Biochemist: The target is a bacterial bAvd-like domain-containing protein, possibly just one domain of it: MALQFPKYERHVLSAEIRSTLNRVLHLTVQAAKRYHKKTTLQDLDIEVEFLRALVRKARRLGYITPNRYEVWSRHIDEIGRMVGGWIRSVSGDSR

The starting antibody Fv is: VH: EVQLQQSGAELVKPGASVKLSCTASGFSITDYGMHWVKQRPEQGLEWIGRIDAKSGDTRYDPKFQGKATITADTSSNSAYLQVSSLTSEDTAVYYCARSSQHYPVFNYWGQGTSVTVSS VL: DIQMTQTTSSLSASLGDRVTISCRASQDIDRYLNWYQQKPDGTVKLLIYYASRLLSGVPSRFSGSGSGTDYSLTISNLEQEDVATYFCQQAYSSLVTFGGGTKLEIK

In silico complex, binder last:
Amino acid sequence: MALQFPKYERHVLSAEIRSTLNRVLHLTVQAAKRYHKKTTLQDLDIEVEFLRALVRKARRLGYITPNRYEVWSRHIDEIGRMVGGWIRSVSGDSR
Amino acid sequence: EVQLQQSGAELVKPGASVKLSCTASGFSITDYGMHWVKQRPEQGLEWIGRIDAKSGDTRYDPKFQGKATITADTSSNSAYLQVSSLTSEDTAVYYCARSSQHYPVFNYWGQGTSVTVSS
Amino acid sequence: DIQMTQTTSSLSASLGDRVTISCRASQDIDRYLNWYQQKPDGTVKLLIYYASRLLSGVPSRFSGSGSGTDYSLTISNLEQEDVATYFCQQAYSSLVTFGGGTKLEIK
Repeated sequence: MALQFPKYERHVLSAEIRSTLNRVLHLTVQAAKRYHKKTTLQDLDIEVEFLRALVRKARRLGYITPNRYEVWSRHIDEIGRMVGGWIRSVSGDSR
Repeated sequence: EVQLQQSGAELVKPGASVKLSCTASGFSITDYGMHWVKQRPEQGLEWIGRIDAKSGDTRYDPKFQGKATITADTSSNSAYLQVSSLTSEDTAVYYCARSSQHYPVFNYWGQGTSVTVSS
Repeated sequence: DIQMTQTTSSLSASLGDRVTISCRASQDIDRYLNWYQQKPDGTVKLLIYYASRLLSGVPSRFSGSGSGTDYSLTISNLEQEDVATYFCQQAYSSLVTFGGGTKLEIK
């Protein structure tokens, strides 16, 4: 019901994006601190992909400008490439 | 390493209740969603519900509303499933699973707990 | 309530084959579709999330595709260890639902 109103949907989506971004940050710090980090990096990869999906949804719904979408997408892509490289570095190592 | 360790098999009588446990290690249940899934013999997977252990908020599939109760104990890092008024239809394996708080992707599962309801 | 349908309940194939398992949602789920493998011993593992994203550590012979209501899991170069039941699951709604499963056997 509440999600049918653009204002409620915008607030809910904004909260989801902020929460997901905080989880990405938290998992990044945890992966940097942990010796055995494969599990943490899998969780991080999932959250980064979810963040990307939420930003696409915000763009489709018109809640962010094309310019803001481009800026956010570029940052998310950079994070994804770093996570992907990080996963590959530990995949060849039992770390 | 992330693990979900479930309690042992249960043999119970019709009309009774059973309470199953799922203890997490390698992460805090307050940072994730904890879910329960039912699988009857030779059947598919049925989502029962979830709990946000930090807030205590729960959500159930309507088929299990009033039948199942999901709770959590943050001090023991455990989630629980209670199934009441047991019938033969409750004979199943019950799994716990973990997801992120907003994205129900179950990247870790417990080993399952077999519950047999028998006269 | 979003119903997930896996029309094929059982599938037999030979080692080295390419197999495709289908999953249909009762409404558009915007690629919020996950695939799970359940081994005969009951062990359940995530393979693919968001329709096509392969979980780290899952063999590259697994792939996912689809959009809207129609999704599929493809296993190329089938191996003995792939004997399992495969479930799709929609993550579009907070009321999670699974497909009925497709049991894969090696003949």

Where does it sit?

Structural biologist: On a mostly helical surface, where hydrophobic I46 and F50 lie among acidic D43, D45, E47 and E49, with R23, R56 and R60 around them. Antibody residues carry HC or LC for heavy or light chain, numbered sequentially along each; unmarked residues are the target's. Every structure and shift in binding here is a prediction, and none is a measurement.

Biochemist: Take HC G26Q with LC L55Q. The glycine, in CDR-H1, has no lasting target contact, while the CDR-L2 leucine rests against Q42 and I46.

Structural biologist: This is expected to hurt badly, and no reliable binding arrangement emerges. Polar glutamine may cover I46 poorly, or losing glycine may strain its loop.

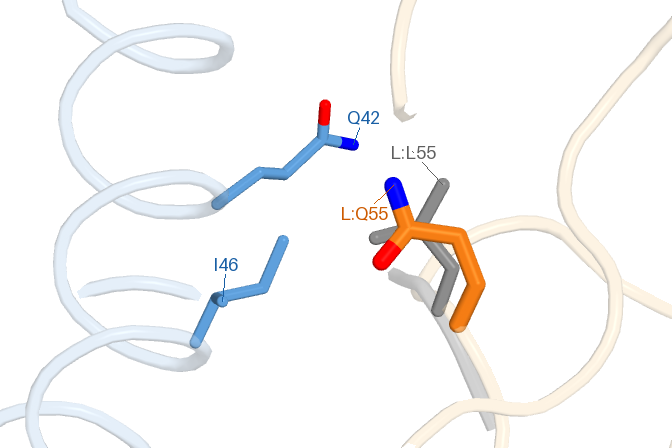
LC L55Q beside target Q42 and I46, with the old side chain gray, the new one orange and target residues blue. These views use one predicted model apiece and draw its polar contacts as dashes; some don't hold up in repeat predictions, and the text doesn't count them.

Biochemist: What about HC Y32D with HC N107R? The CDR-H1 tyrosine hydrogen-bonds to R23 and D43 and leans on R23. The CDR-H3 asparagine hydrogen-bonds to D43 and touches I46.

Structural biologist: The pair is expected to hurt greatly, leaving the docking uncertain. Aspartate would bring negative charge toward D43, and arginine may be too long for the asparagine's space.

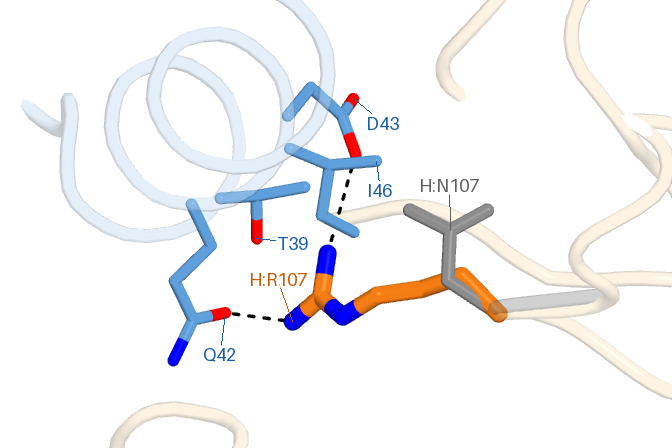
HC N107R with target T39, Q42, D43 and I46.

Biochemist: Suppose HC Y32D comes with HC R98K instead, replacing a CDR-H3 arginine that forms a salt bridge with D43.

Structural biologist: That too is expected to hurt severely, with no trustworthy placement. Lysine keeps the charge but lacks arginine's broad hydrogen-bonding head. The shared HC Y32D is a suspect, though it never appears alone.

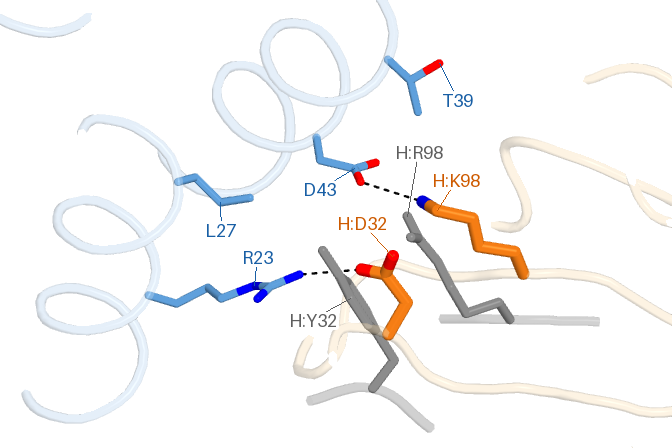
HC Y32D and HC R98K with target R23, L27, T39 and D43.

Biochemist: And HC R98E with LC Y49R? Besides that bridging arginine, this replaces a framework tyrosine that hydrogen-bonds to D45 and lies against I46 and E49.

Structural biologist: Expect it to hurt a great deal; the complex has no dependable geometry. Glutamate would repel D43, and although arginine might suit the nearby acids, it probably covers I46 less well than a ring.

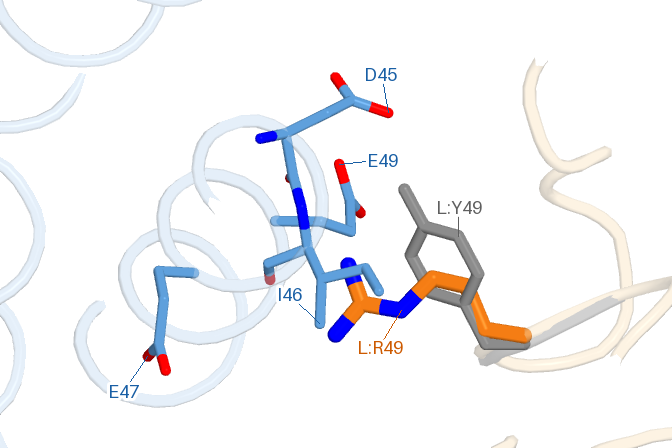
LC Y49R, overlaid on the earlier design's pose, with target D45, I46, E47 and E49.

Biochemist: How about LC Y49G with LC L55I? Both original side chains touch I46.

Structural biologist: They are expected to hurt heavily, and the antibody finds no convincing position. Glycine removes the whole side chain, likely leaving a gap, while isoleucine branches closer to the backbone than leucine and may fit differently.

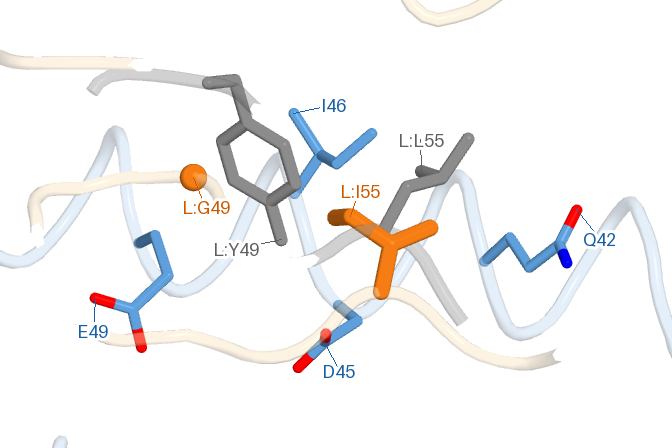
LC Y49G and LC L55I with target Q42, D45, I46 and E49.

Biochemist: Within CDR-H3, consider HC Q101R and HC Y103Q. The glutamine only grazes R23, and the tyrosine sits against I46 and F50.

Structural biologist: This design is expected to hurt substantially, again without a credible complex. Arginine could be repelled by R23, and glutamine offers the hydrophobic patch less surface. Their effects cannot be separated.

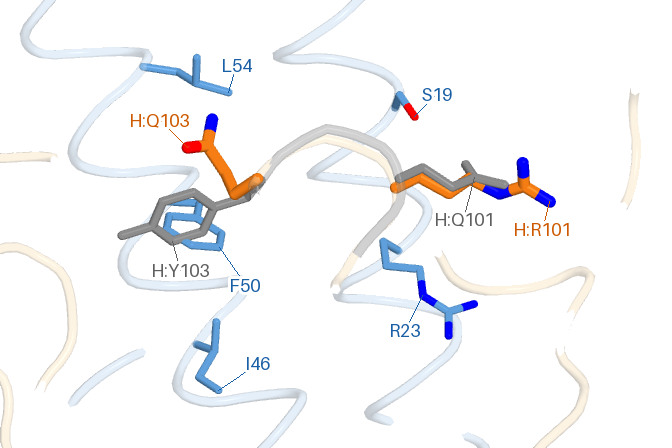
HC Y103Q and HC Q101R with target S19, R23, I46, F50 and L54.

Biochemist: What of HC V105F with LC Y32I? The CDR-H3 valine just brushes I46, and the CDR-L1 tyrosine contacts F50 and A53.

Structural biologist: These are expected to hurt, though less drastically. The docking is unresolved, so I can only suggest that phenylalanine crowds its neighbours or that isoleucine cannot reach F50 as the ring does.

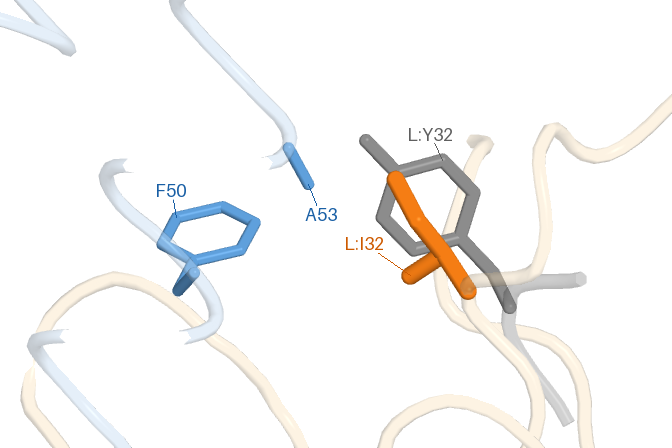
LC Y32I with target F50 and A53.

Biochemist: Now HC Y32V with LC Y49H, replacing the tyrosine at R23 and D43 and the one at D45, I46 and E49.

Structural biologist: Together they are expected to hurt sharply, and no arrangement is well supported. Valine's side chain cannot hydrogen-bond, and histidine is shorter and more polar than tyrosine, so both sites may lose their fit.

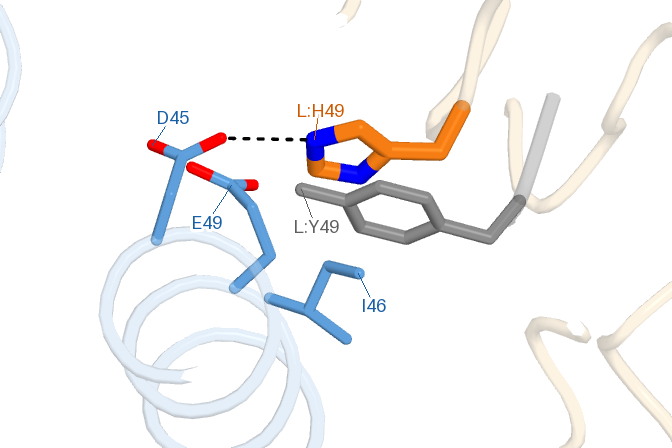
LC Y49H with target D45, I46 and E49.

Biochemist: Take HC Q101I with HC Y103N, again replacing the glutamine near R23 and the tyrosine on I46 and F50.

Structural biologist: This is expected to help, and it becomes the current lead. The isoleucine has no persistent target contact, and the asparagine keeps only F50. Between them, HC H102 loses its hydrogen bond to S19 and settles against E16. These contacts do not explain the gain, but they show that HC 103 can do without a ring.

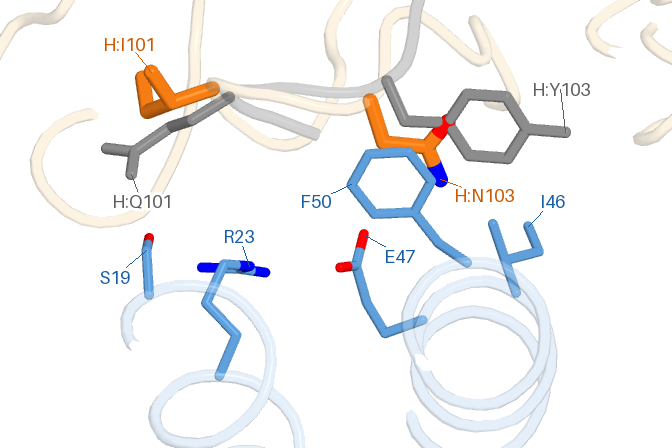
HC Y103N and HC Q101I with target S19, R23, I46, E47 and F50.

Biochemist: On that lead, what do LC Y49N and LC R53L do? The tyrosine still meets D45, I46 and E49. The CDR-L2 arginine forms salt bridges with D45 and E49, but lies near the positive R52.

Structural biologist: They are expected to hurt. Asparagine scarcely reaches I46 and E49, and leucine touches E49 without any charge pairing. HC Y32 also loses its bond to R23, HC H102 leaves F50, and LC Y50 leaves E49. Relief from R52 and a new salt bridge from LC D30 to K57 apparently cannot compensate.

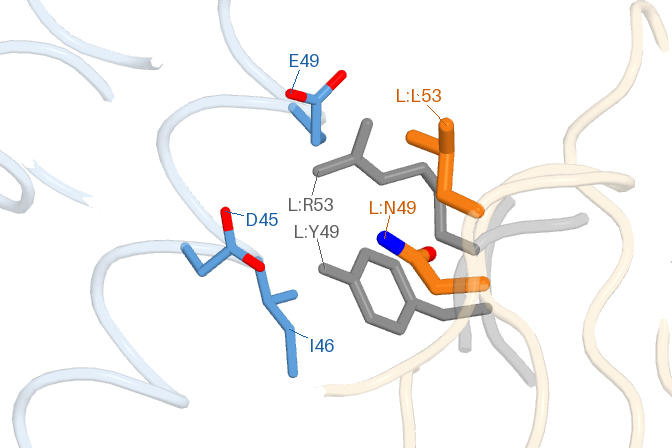
LC Y49N and LC R53L with target D45, I46 and E49.

Biochemist: And HC N107S with LC Y50I? The asparagine bonds to D43 and touches I46. The CDR-L2 tyrosine lies on E49 and A53 and hydrogen-bonds to R56.

Structural biologist: The current lead stays, since this pair is expected to hurt. Serine hardly reaches D43 or I46. Isoleucine contacts E49 and F50 but has no hydroxyl for R56. HC H102 also slips off F50, and LC L55 off Q42. The lost hydrogen bonds are a plausible cause.

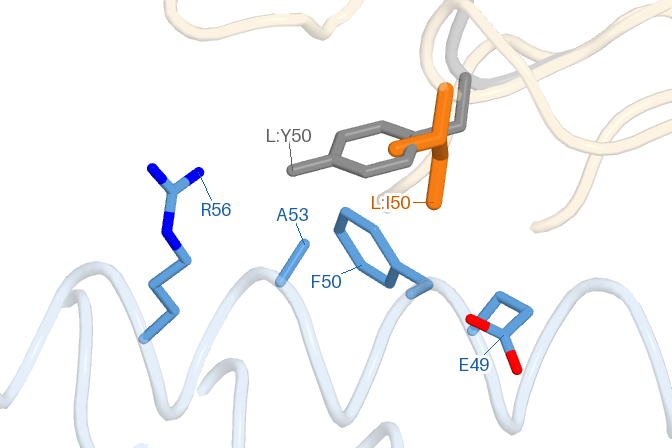
LC Y50I with target E49, F50, A53 and R56.

Biochemist: Consider HC H102L with HC Y108W, both in CDR-H3. The histidine rests on E16 and F50, the tyrosine on T39.

Structural biologist: These are expected to help, and both join the current lead. Each new residue keeps the same partners, although HC Y32 loses its bond to R23 and LC Y50 its contact with E49. Leucine may suit the nonpolar F50 better, or tryptophan may cover T39 more fully.

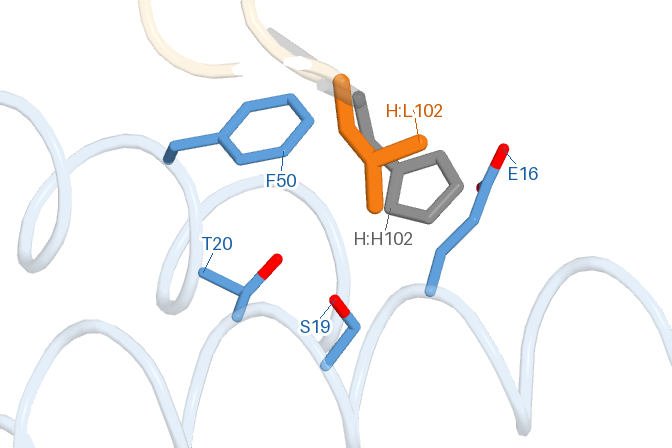
HC H102L with target E16, S19, T20 and F50.

Biochemist: What about LC R31K with LC Y49K? The CDR-L1 arginine makes no regular target contact, and the tyrosine is the one across D45, I46 and E49.

Structural biologist: They are expected to hurt considerably, with no reliable docking. The first change is conservative, so I suspect the second: like arginine, lysine may be a poor substitute for a ring on I46, even among acids.

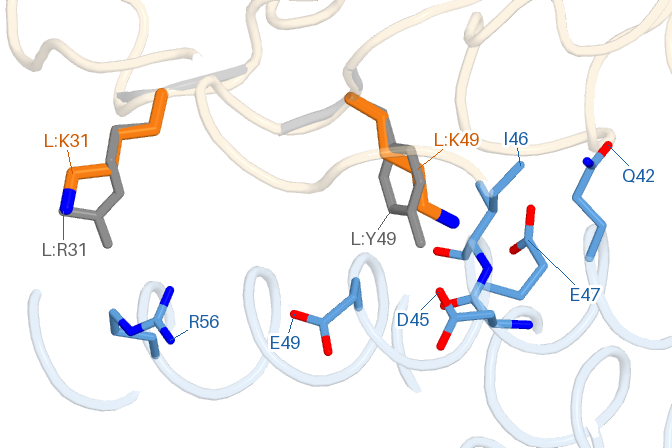
LC Y49K and LC R31K, overlaid on the earlier design's pose, with target Q42, D45, I46, E47, E49 and R56.

Biochemist: How do HC L102D and LC L55Y fare? The HC leucine touches E16 and F50, and the LC leucine now touches Q42.

Structural biologist: The pair is expected to hurt greatly. Yet aspartate forms a salt bridge with R23 and still meets F50, while tyrosine hydrogen-bonds to Q42 and lies against it and I46. The contact with E16 goes, as does the HC D31 backbone bond to R23. The contacts hardly explain so large a loss, but placing a negative charge beside F50 and near E16 may be costly.

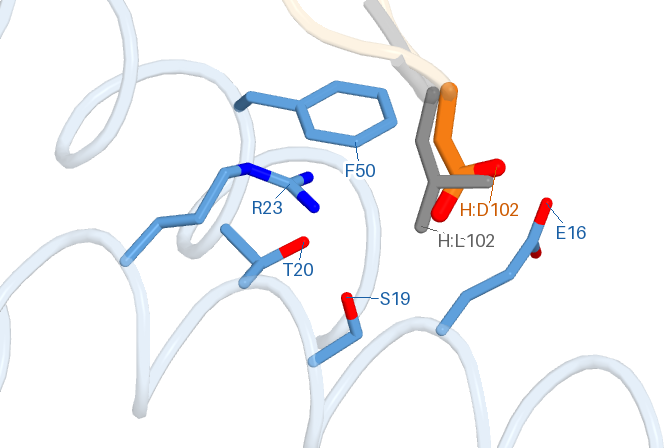
HC L102D with target E16, S19, T20, R23 and F50.

Biochemist: Take HC S100L with HC N103F, in CDR-H3. The serine touches R23 and hydrogen-bonds to E47, and the asparagine touches F50.

Structural biologist: This is expected to help, making it the current lead. Leucine gives up the hydrogen bond and lies against I46 and E47, while phenylalanine spans I46 and F50. HC V105 loses contact with I46. Fuller nonpolar coverage of the patch probably outweighs those losses, though neither change can take sole credit.

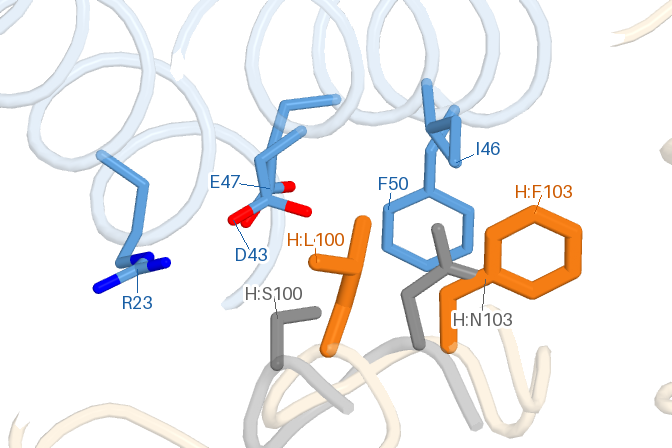
HC S100L and HC N103F with target R23, D43, I46, E47 and F50.

Biochemist: Which design is best overall?

Structural biologist: That one. Relative to the start it carries HC S100L, HC Q101I, HC H102L, HC Y103F and HC Y108W, with the light chain unchanged. It is predicted to bind far better, though its interface is only moderately certain. Its sequence is: VH: EVQLQQSGAELVKPGASVKLSCTASGFSITDYGMHWVKQRPEQGLEWIGRIDAKSGDTRYDPKFQGKATITADTSSNSAYLQVSSLTSEDTAVYYCARSLILFPVFNWWGQGTSVTVSS VL: DIQMTQTTSSLSASLGDRVTISCRASQDIDRYLNWYQQKPDGTVKLLIYYASRLLSGVPSRFSGSGSGTDYSLTISNLEQEDVATYFCQQAYSSLVTFGGGTKLEIK

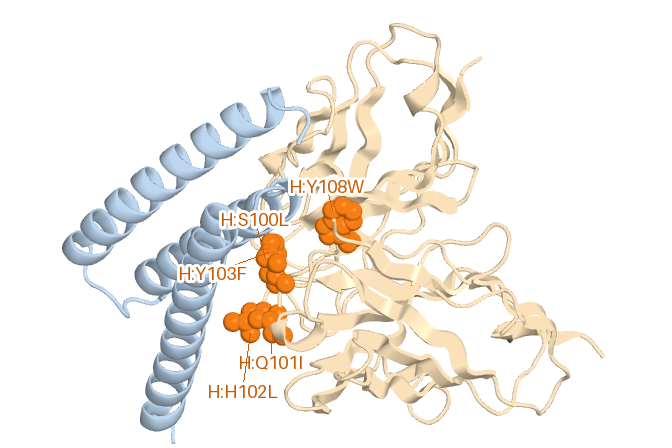
The whole final complex, with the target pale blue, the antibody pale orange and side chains that differ from the start as orange spheres.

Biochemist: So what does this target want from a binder?

Structural biologist: The predictions favor nonpolar coverage of I46 and F50, with leucine at HC 100 and HC 102 and phenylalanine at HC 103, although asparagine is tolerated there. Tryptophan suits HC 108 over T39. They also favor keeping LC Y49 and LC L55 against I46, and LC Y32 against F50.

Around that patch they favor matched polar partners: HC Y32, HC R98 and HC N107 for D43, LC R53 for E49, LC Y50 for R56, and LC D30 for R60.

They disfavor designs that put acids near D43 or at HC 102, shorten those polar partners, or replace LC Y49, even with a positive charge. Because the changes come in pairs, each single-position preference remains an inference.